# Editing a minibinder against barstar

The target is an actinomycete barstar, a member of the family known for inhibiting the ribonuclease barnase. The site combines helices, loops and an exposed strand edge, which an 82-residue minibinder meets mainly with its first helix, its first strand and the loop between them.

Target sequence: MIDLQVRRESRQIVARARGFEWTQELIDLDPAAFPMVAGLCAYLDTVFNQRQIPILLAELERLPTGVIPEPARAEVRRLAALVEEGQHLYLWFCGD

Starting binder: SKEEFKEALEKLIKNLKANAEKGKLIDFEKFKGDEYIIVFFEGDEAYVSLNGESVKIPISEDKEKTLKEIIKVLEKFLKELS

Co-folded model of the target and the binder:
Amino acid sequence: MIDLQVRRESRQIVARARGFEWTQELIDLDPAAFPMVAGLCAYLDTVFNQRQIPILLAELERLPTGVIPEPARAEVRRLAALVEEGQHLYLWFCGD
Amino acid sequence: SKEEFKEALEKLIKNLKANAEKGKLIDFEKFKGDEYIIVFFEGDEAYVSLNGESVKIPISEDKEKTLKEIIKVLEKFLKELS
């Protein structure tokens, strides 16, 4: 399970959501086509800053169906909006 | 664990190699507690760090060259973890 959090630079959690399962479809993603999503991993936390958010969202729009379920995509979009609207906020994909 | 970071570093290197020809300078931050792998770009320098060991690499006009230099540092870090 990869869970979703928005944190301050201090690592204080200010929002969270249930994410999605670590799956073979994620493992098999082409990193040339999906450098942000293919960079996620099940056992470390992956952090995106505000500059990376538009790139991540563009990848999410292109991502084949079934790689990340639509409810989880909606949560990623919701949390990404908080990072874009705020200051010094970071989107965390928390591995296990 | 050391194996988890080794795997993450190998994946990061593979990702950067796949994207080096595009010349995209994209930050990467991985954490497990106080341990980390960070590549970030600020001003005209790239910072490549593993657990407090940090290397600064000048960003050249040839972005592919800069990314290849970053990959060499990451490969050195991988060897140190082996």
């Amino acid at each position: 399970m990869i869970d979703l959090q928005v944190r301050r630079e201090s690592r204080q959690i200010v929002a969270r959501a249930r994410g999605f399962e670590w799956t073979q479809e994620l493992i098999d993603l082409d990193p040339a086509a999906f450098p942000m999503v293919a960079g996620l991993c099940a056992y470390l936390d992956t952090v995106f800053n505000q500059r990376q958010i538009p790139i991540l969202l563009a990848e999410l729009e292109r991502l084949p169906t079934g790689v990340i379920p639509e409810p989880a995509r909606a949560e990623v979009r919701r949390l990404a909006a908080l990072v874009e609207e705020g200051q010094h906020l970071y989107l965390w994909f928390c591995g296990d | 664990s050391k194996e988890e970071f080794k795997e993450a570093l190998e994946k990061l290197i593979k990702n950067l190699k796949a994207n080096a020809e595009k010349g995209k300078l994209i930050d990467f931050e991985k954490f497990k507690g106080d341990e980390y792998i960070i590549v970030f770009f600020e001003g005209d320098e790239a910072y490549v760090s593993l657990n407090g060991e940090s290397v600064k690499i000048p960003i050249s006009e040839d972005k592919e060259k800069t990314l290849k230099e970053i990959i060499k540092v990451l490969e050195k870090f991988l060897k140190e973890l082996s």

All structures here are modeled, and all effects on binding are estimates untested by experiment. Each step edits the reference, meaning the best design so far, and is compared with it.

## Asparagine 15 to methionine

Does changing asparagine 15 to methionine raise binding?

Prediction: It doesn't; binding is about flat. In the binder's first helix, Asn15 rests against target Pro31 and hydrogen-bonds to the backbone of target Pro35. Methionine touches both prolines but gives up that bond, and binder Lys11 loses its bond to target Ala38. Added packing may offset these losses. The reference stands.

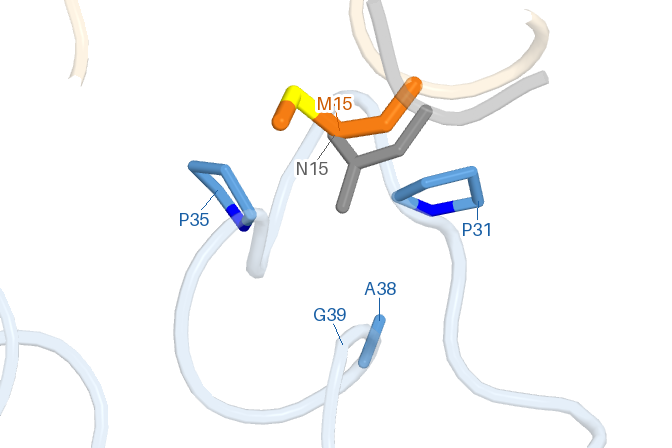
Asparagine 15 (gray, old) to methionine (orange, new), with target Pro31, Pro35, Ala38 and Gly39 in blue. Dashes in these pictures mark polar contacts in a single prediction; the text goes by what most predictions agree on, which may be fewer bonds.

## Aspartate 27 to asparagine

Would I regret ordering aspartate 27 to asparagine?

Prediction: Probably; binding gets worse. Binder loop residue Asp27 forms a salt bridge with target Arg51 and hydrogen-bonds to target Asn49 and Gln52. The variant cannot be placed reliably. Since asparagine has a similar shape, the missing charge is the likely cause. Asp27 stays.

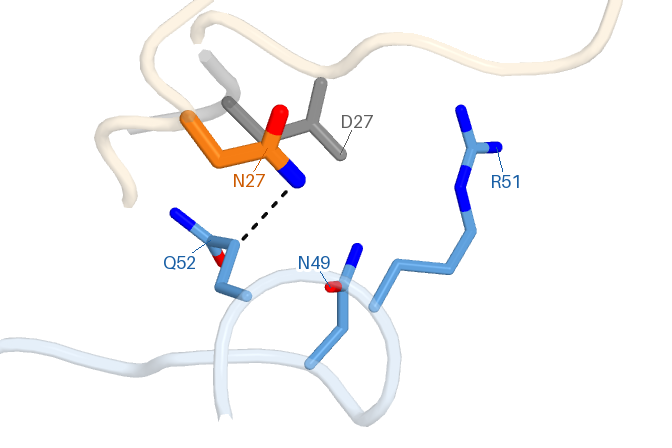
Aspartate 27 to asparagine, with target Asn49, Arg51 and Gln52.

## Alanine 18 to methionine

What happens to binding when alanine 18 becomes methionine?

Prediction: It likely goes down. Ala18, in the binder's first helix, sits against target Ala32. Methionine meets target Pro31 instead, and binder Lys11, Asn15 and Asn19 each lose a hydrogen bond to the target backbone. The longer side chain may nudge the helix away. Ala18 stays.

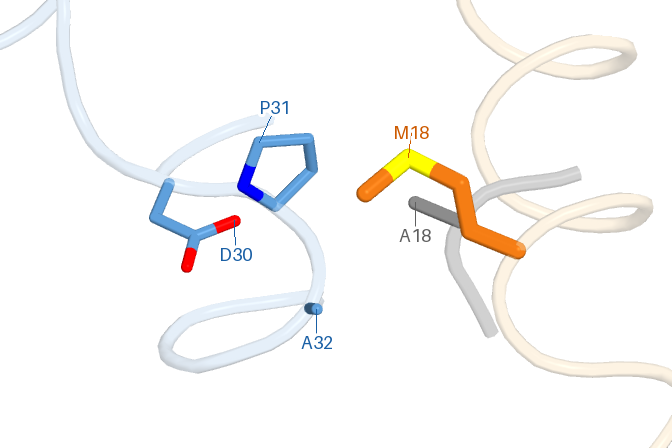
Alanine 18 to methionine, with target Asp30, Pro31 and Ala32.

## Lysine 30 to tyrosine

Does changing lysine 30 to tyrosine raise binding?

Prediction: It doesn't; it lowers it sharply. From the binder's first strand, Lys30 hydrogen-bonds to target Thr46 and the backbone of target Gly39. With tyrosine, no dependable binding arrangement emerges. A rigid ring may not fit where a flexible chain reaches both partners. The edit is dropped.

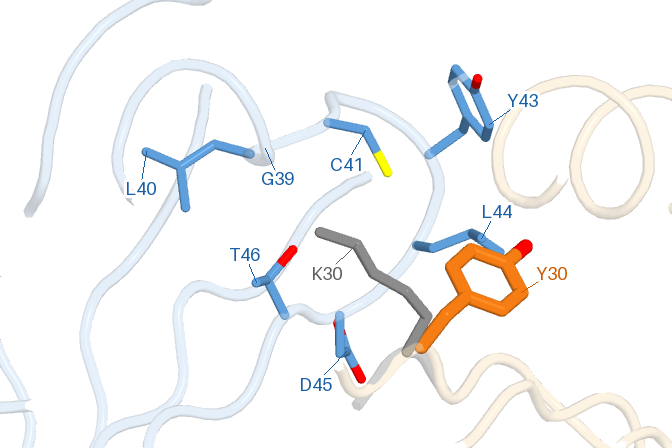
Lysine 30 to tyrosine, overlaid on the reference pose, near target Gly39, Leu44 and Thr46.

## Isoleucine 26 to tyrosine

Would I regret ordering isoleucine 26 to tyrosine?

Prediction: No, it improves binding greatly. In the loop before the binder's first strand, Ile26 contacts only target Met36. Tyrosine keeps that contact and adds target Pro35 and Ile55. Its broad ring probably covers this hydrophobic patch more fully, outweighing the loss of binder Lys11's bond to target Ala38. This variant becomes the reference.

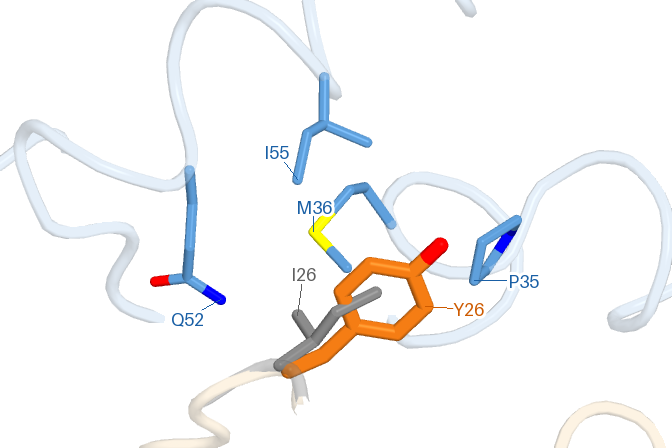
Isoleucine 26 to tyrosine, with target Pro35, Met36, Gln52 and Ile55.

## Lysine 32 to isoleucine

What happens to binding when lysine 32 becomes isoleucine?

Prediction: It likely falls steeply. Lys32, ending the binder's first strand, lies against target Leu44 and hydrogen-bonds to the backbone of target Tyr43. The variant's placement is uncertain, but isoleucine's short, branched side chain cannot donate a hydrogen bond, which may explain the fall. Lys32 stays.

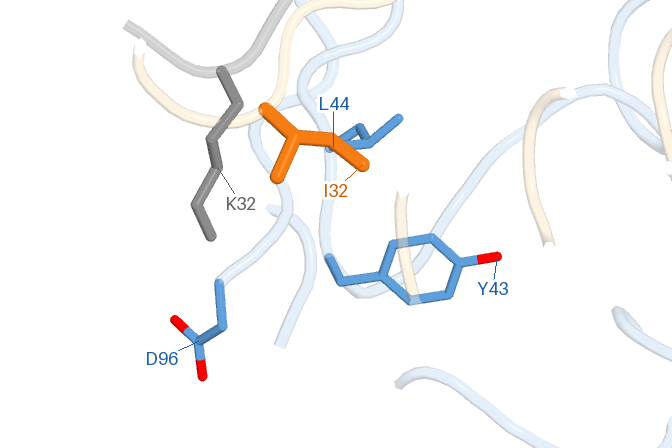
Lysine 32 to isoleucine, overlaid on the reference pose, with target Tyr43, Leu44 and Asp96.

## Phenylalanine 40 to tryptophan

Does changing phenylalanine 40 to tryptophan raise binding?

Prediction: It doesn't; it lowers it. Phe40, in the binder's second strand, only grazes target Asn49 and Arg51, and the larger tryptophan grazes just Arg51. Such faint contacts do not explain the decline. The reference is unchanged.

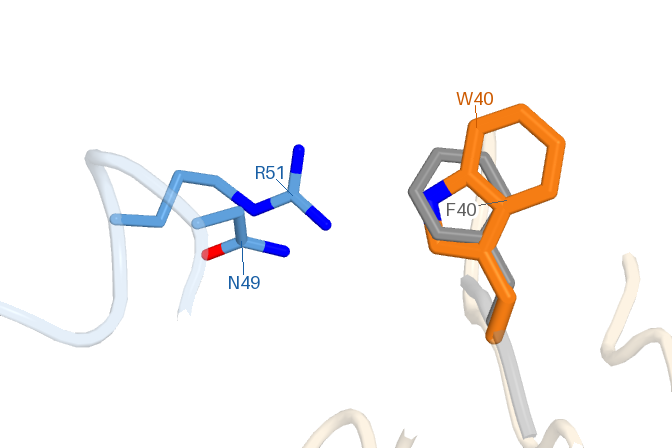
Phenylalanine 40 to tryptophan, with target Asn49 and Arg51.

## Phenylalanine 40 to aspartate

Would I regret ordering phenylalanine 40 to aspartate?

Prediction: Probably; binding weakens. Aspartate loses the light touch on target Asn49 and brushes target Arg51 without forming a salt bridge, while binder Lys11 regains its bond to target Ala38. With both a larger ring and a small acid faring worse, phenylalanine may suit the binder's own fold. Phe40 stays.

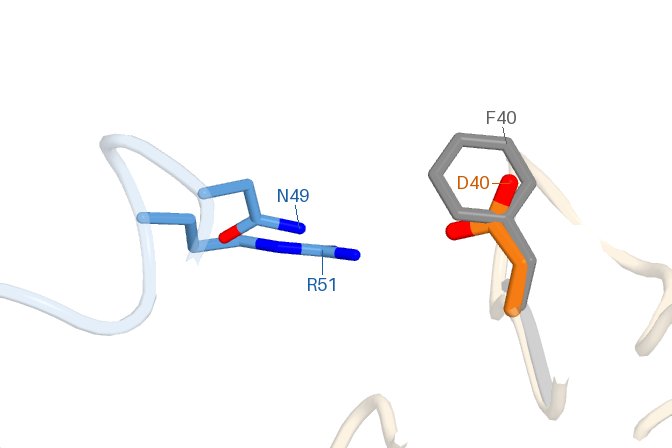
Phenylalanine 40 to aspartate, with target Asn49 and Arg51.

## Glutamate 29 to isoleucine

What happens to binding when glutamate 29 becomes isoleucine?

Prediction: It likely goes up. Glu29, in the binder's first strand, pairs backbone to backbone with target Val47. Isoleucine preserves that hydrogen bond and also nestles against the valine. The gain plausibly comes from this hydrophobic contact and isoleucine's preference for strands. Ile29 joins Tyr26 in the reference.

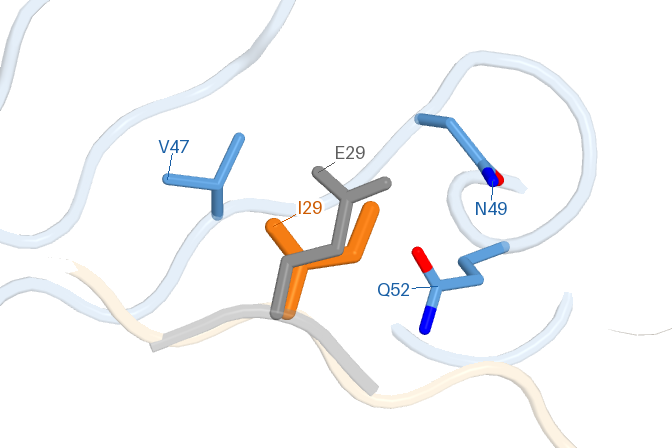
Glutamate 29 to isoleucine, with target Val47, Asn49 and Gln52.

## Lysine 24 to glutamate

Does changing lysine 24 to glutamate raise binding?

Prediction: It doesn't; it lowers it. Neither residue at this binder loop position keeps contact with the target, so contacts offer no explanation. The charge reversal might be unfavorable near an acidic target. Lys24 stays.

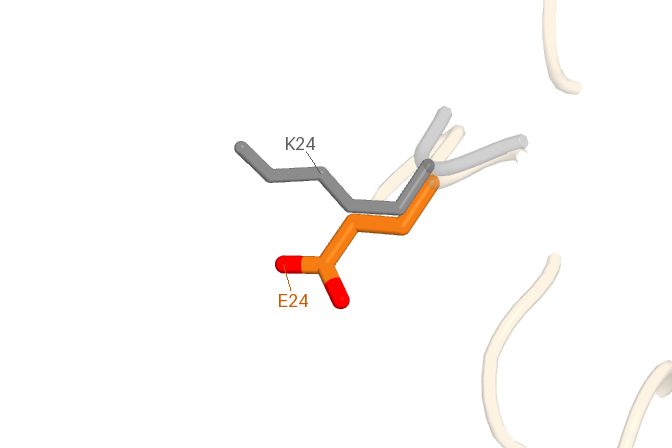
Lysine 24 to glutamate, with no target residue close enough to draw.

## Glutamate 4 to aspartate

Would I regret ordering glutamate 4 to aspartate?

Prediction: Not really; binding is essentially unchanged. Near the start of the binder's first helix, either acid leans on target Tyr43, suggesting that this contact tolerates a shorter side chain. The reference keeps Glu4.

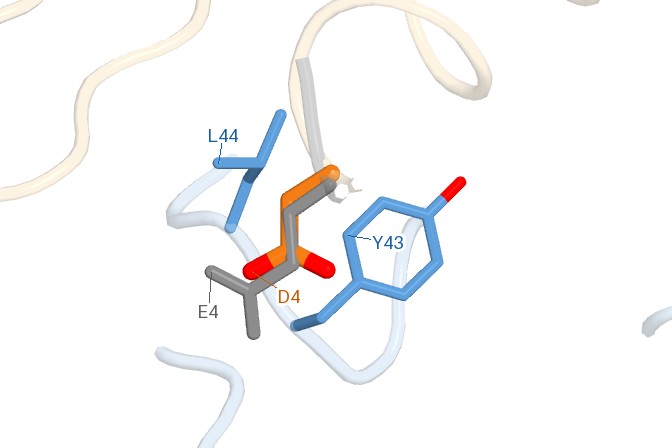
Glutamate 4 to aspartate, with target Tyr43 and Leu44.

## Glycine 33 to alanine

What happens to binding when glycine 33 becomes alanine?

Prediction: It likely drops sharply. Just past the binder's first strand, the backbone of Gly33 hydrogen-bonds to target Arg11. The alanine variant yields no trustworthy model of the complex. Its methyl group may crowd the loop or disfavor a backbone bend that glycine allows. Gly33 stays.

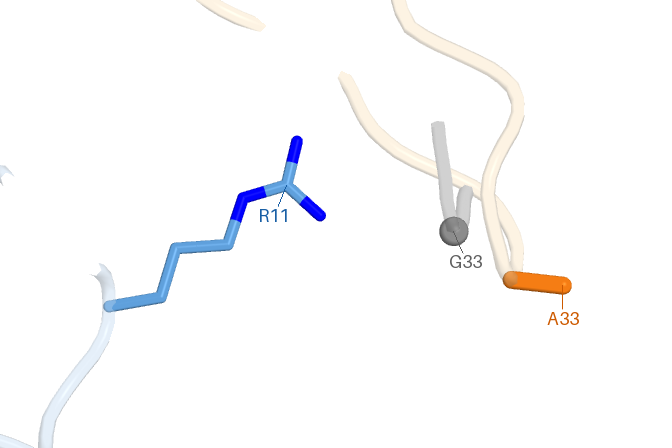
Glycine 33 to alanine, with target Arg11.

## Lysine 30 to glutamine

Does changing lysine 30 to glutamine raise binding?

Prediction: It does. Like lysine, glutamine hydrogen-bonds to target Gly39 and Thr46 and lies against target Leu44, though it no longer touches target Cys41. Binder Glu7 also gains a hydrogen bond to target Tyr43. A neutral amide may satisfy the same partners at a lower cost of shedding water. Gln30 enters the reference.

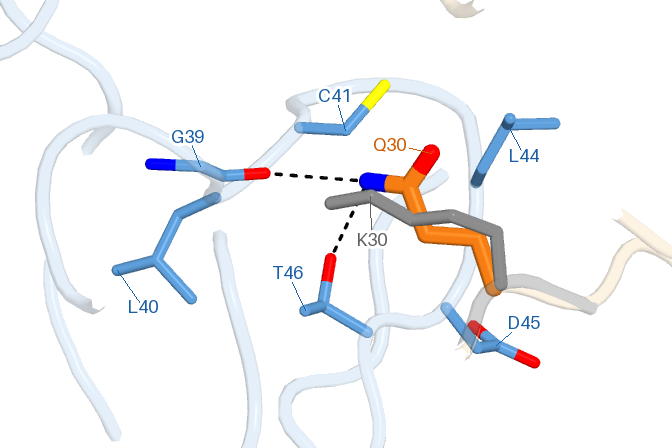
Lysine 30 to glutamine, near target Gly39, Cys41, Leu44 and Thr46.

## Asparagine 19 to phenylalanine

Would I regret ordering asparagine 19 to phenylalanine?

Prediction: Not really; binding holds about level. Binder helix residue Asn19 hydrogen-bonds to the backbone of target Pro31, whereas phenylalanine rests on target Pro31 and Pro35. Elsewhere in the binder, Lys11 regains its bond to target Ala38, but Asn15 loses its hydrogen bond and Ala18 its packing. These changes appear to cancel. Asn19 stays.

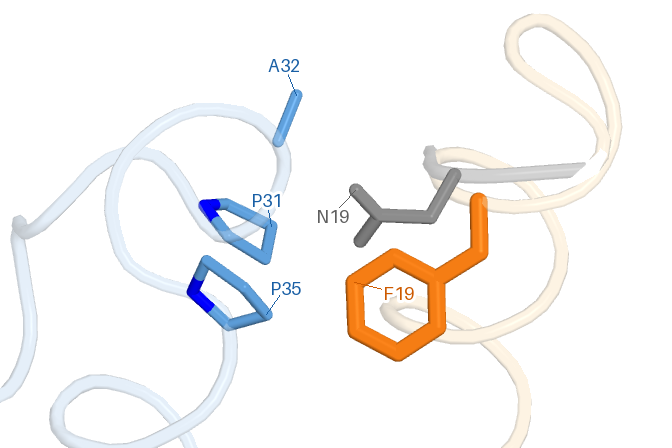
Asparagine 19 to phenylalanine, with target Pro31, Ala32 and Pro35.

## Glutamate 61 to lysine

What happens to binding when glutamate 61 becomes lysine?

Prediction: It likely stays put. This binder loop position makes no lasting contact with the target with either charge, which is consistent with the flat result. The reference keeps Glu61.

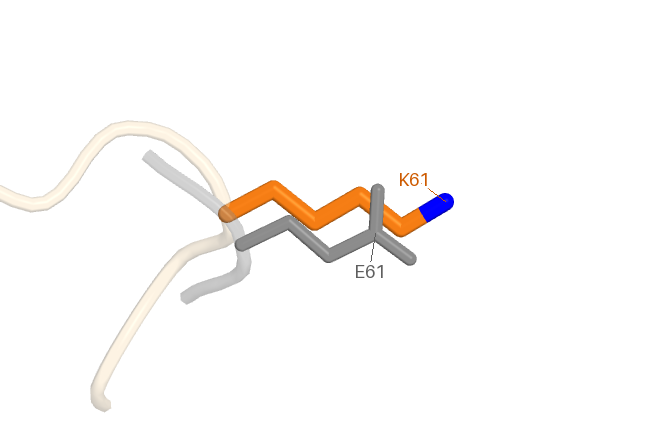
Glutamate 61 to lysine, with no target residue close enough to draw.

## Glutamine 30 to leucine

Does changing glutamine 30 to leucine raise binding?

Prediction: It doesn't; it lowers it greatly. Leucine retains only the contact with target Leu44. The hydrogen bonds to target Gly39 and Thr46 disappear, as does binder Glu7's bond to target Tyr43. Taken with lysine and tyrosine, this suggests that the position needs a slender, flexible hydrogen-bond donor. Gln30 stays.

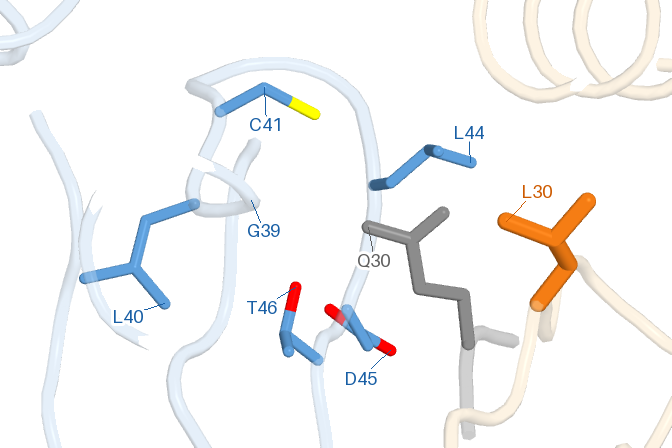
Glutamine 30 to leucine, near target Gly39, Leu44 and Thr46.

## Which design comes out best?

The best design carries isoleucine 26 to tyrosine, glutamate 29 to isoleucine and lysine 30 to glutamine. It is predicted to bind far better than the start, and its interface is modeled with confidence.

Final binder: SKEEFKEALEKLIKNLKANAEKGKLYDFIQFKGDEYIIVFFEGDEAYVSLNGESVKIPISEDKEKTLKEIIKVLEKFLKELS

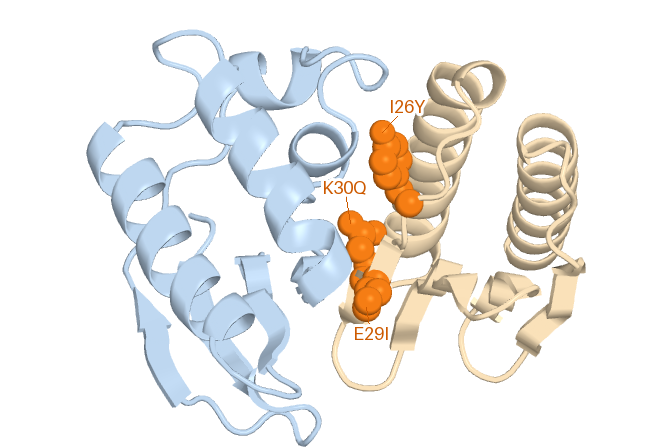
The final complex, with the target pale blue, the binder pale orange and the changed side chains as orange spheres.

## What does this target want from a binder?

The predictions favor an interface centered on binder positions 26 to 33, with a strand paired to the backbone of target Asp45 and Val47. Nonpolar packing comes from an aromatic ring at 26 over target Pro35, Met36 and Ile55, and a branched hydrophobic residue at 29 against target Val47. Binder Phe31, never edited here, sits against target Arg11, Val47 and Trp92.

The favored polar contacts are an acid at 27 for target Arg51, a neutral amide at 30 for target Gly39 and Thr46, and lysine at 32 for the backbone of target Tyr43. Small residues are preferred at binder positions 18 (alanine) and 33 (glycine).

In the binder, the predictions argue against neutralizing 27, putting a ring or a purely hydrophobic side chain at 30, using isoleucine at 32, or enlarging 18 or 33. Trading hydrogen bonds for packing at 15 or 19 brings no expected gain. Lys24 and Phe40 appear worth keeping, even though they have little or no contact with the target.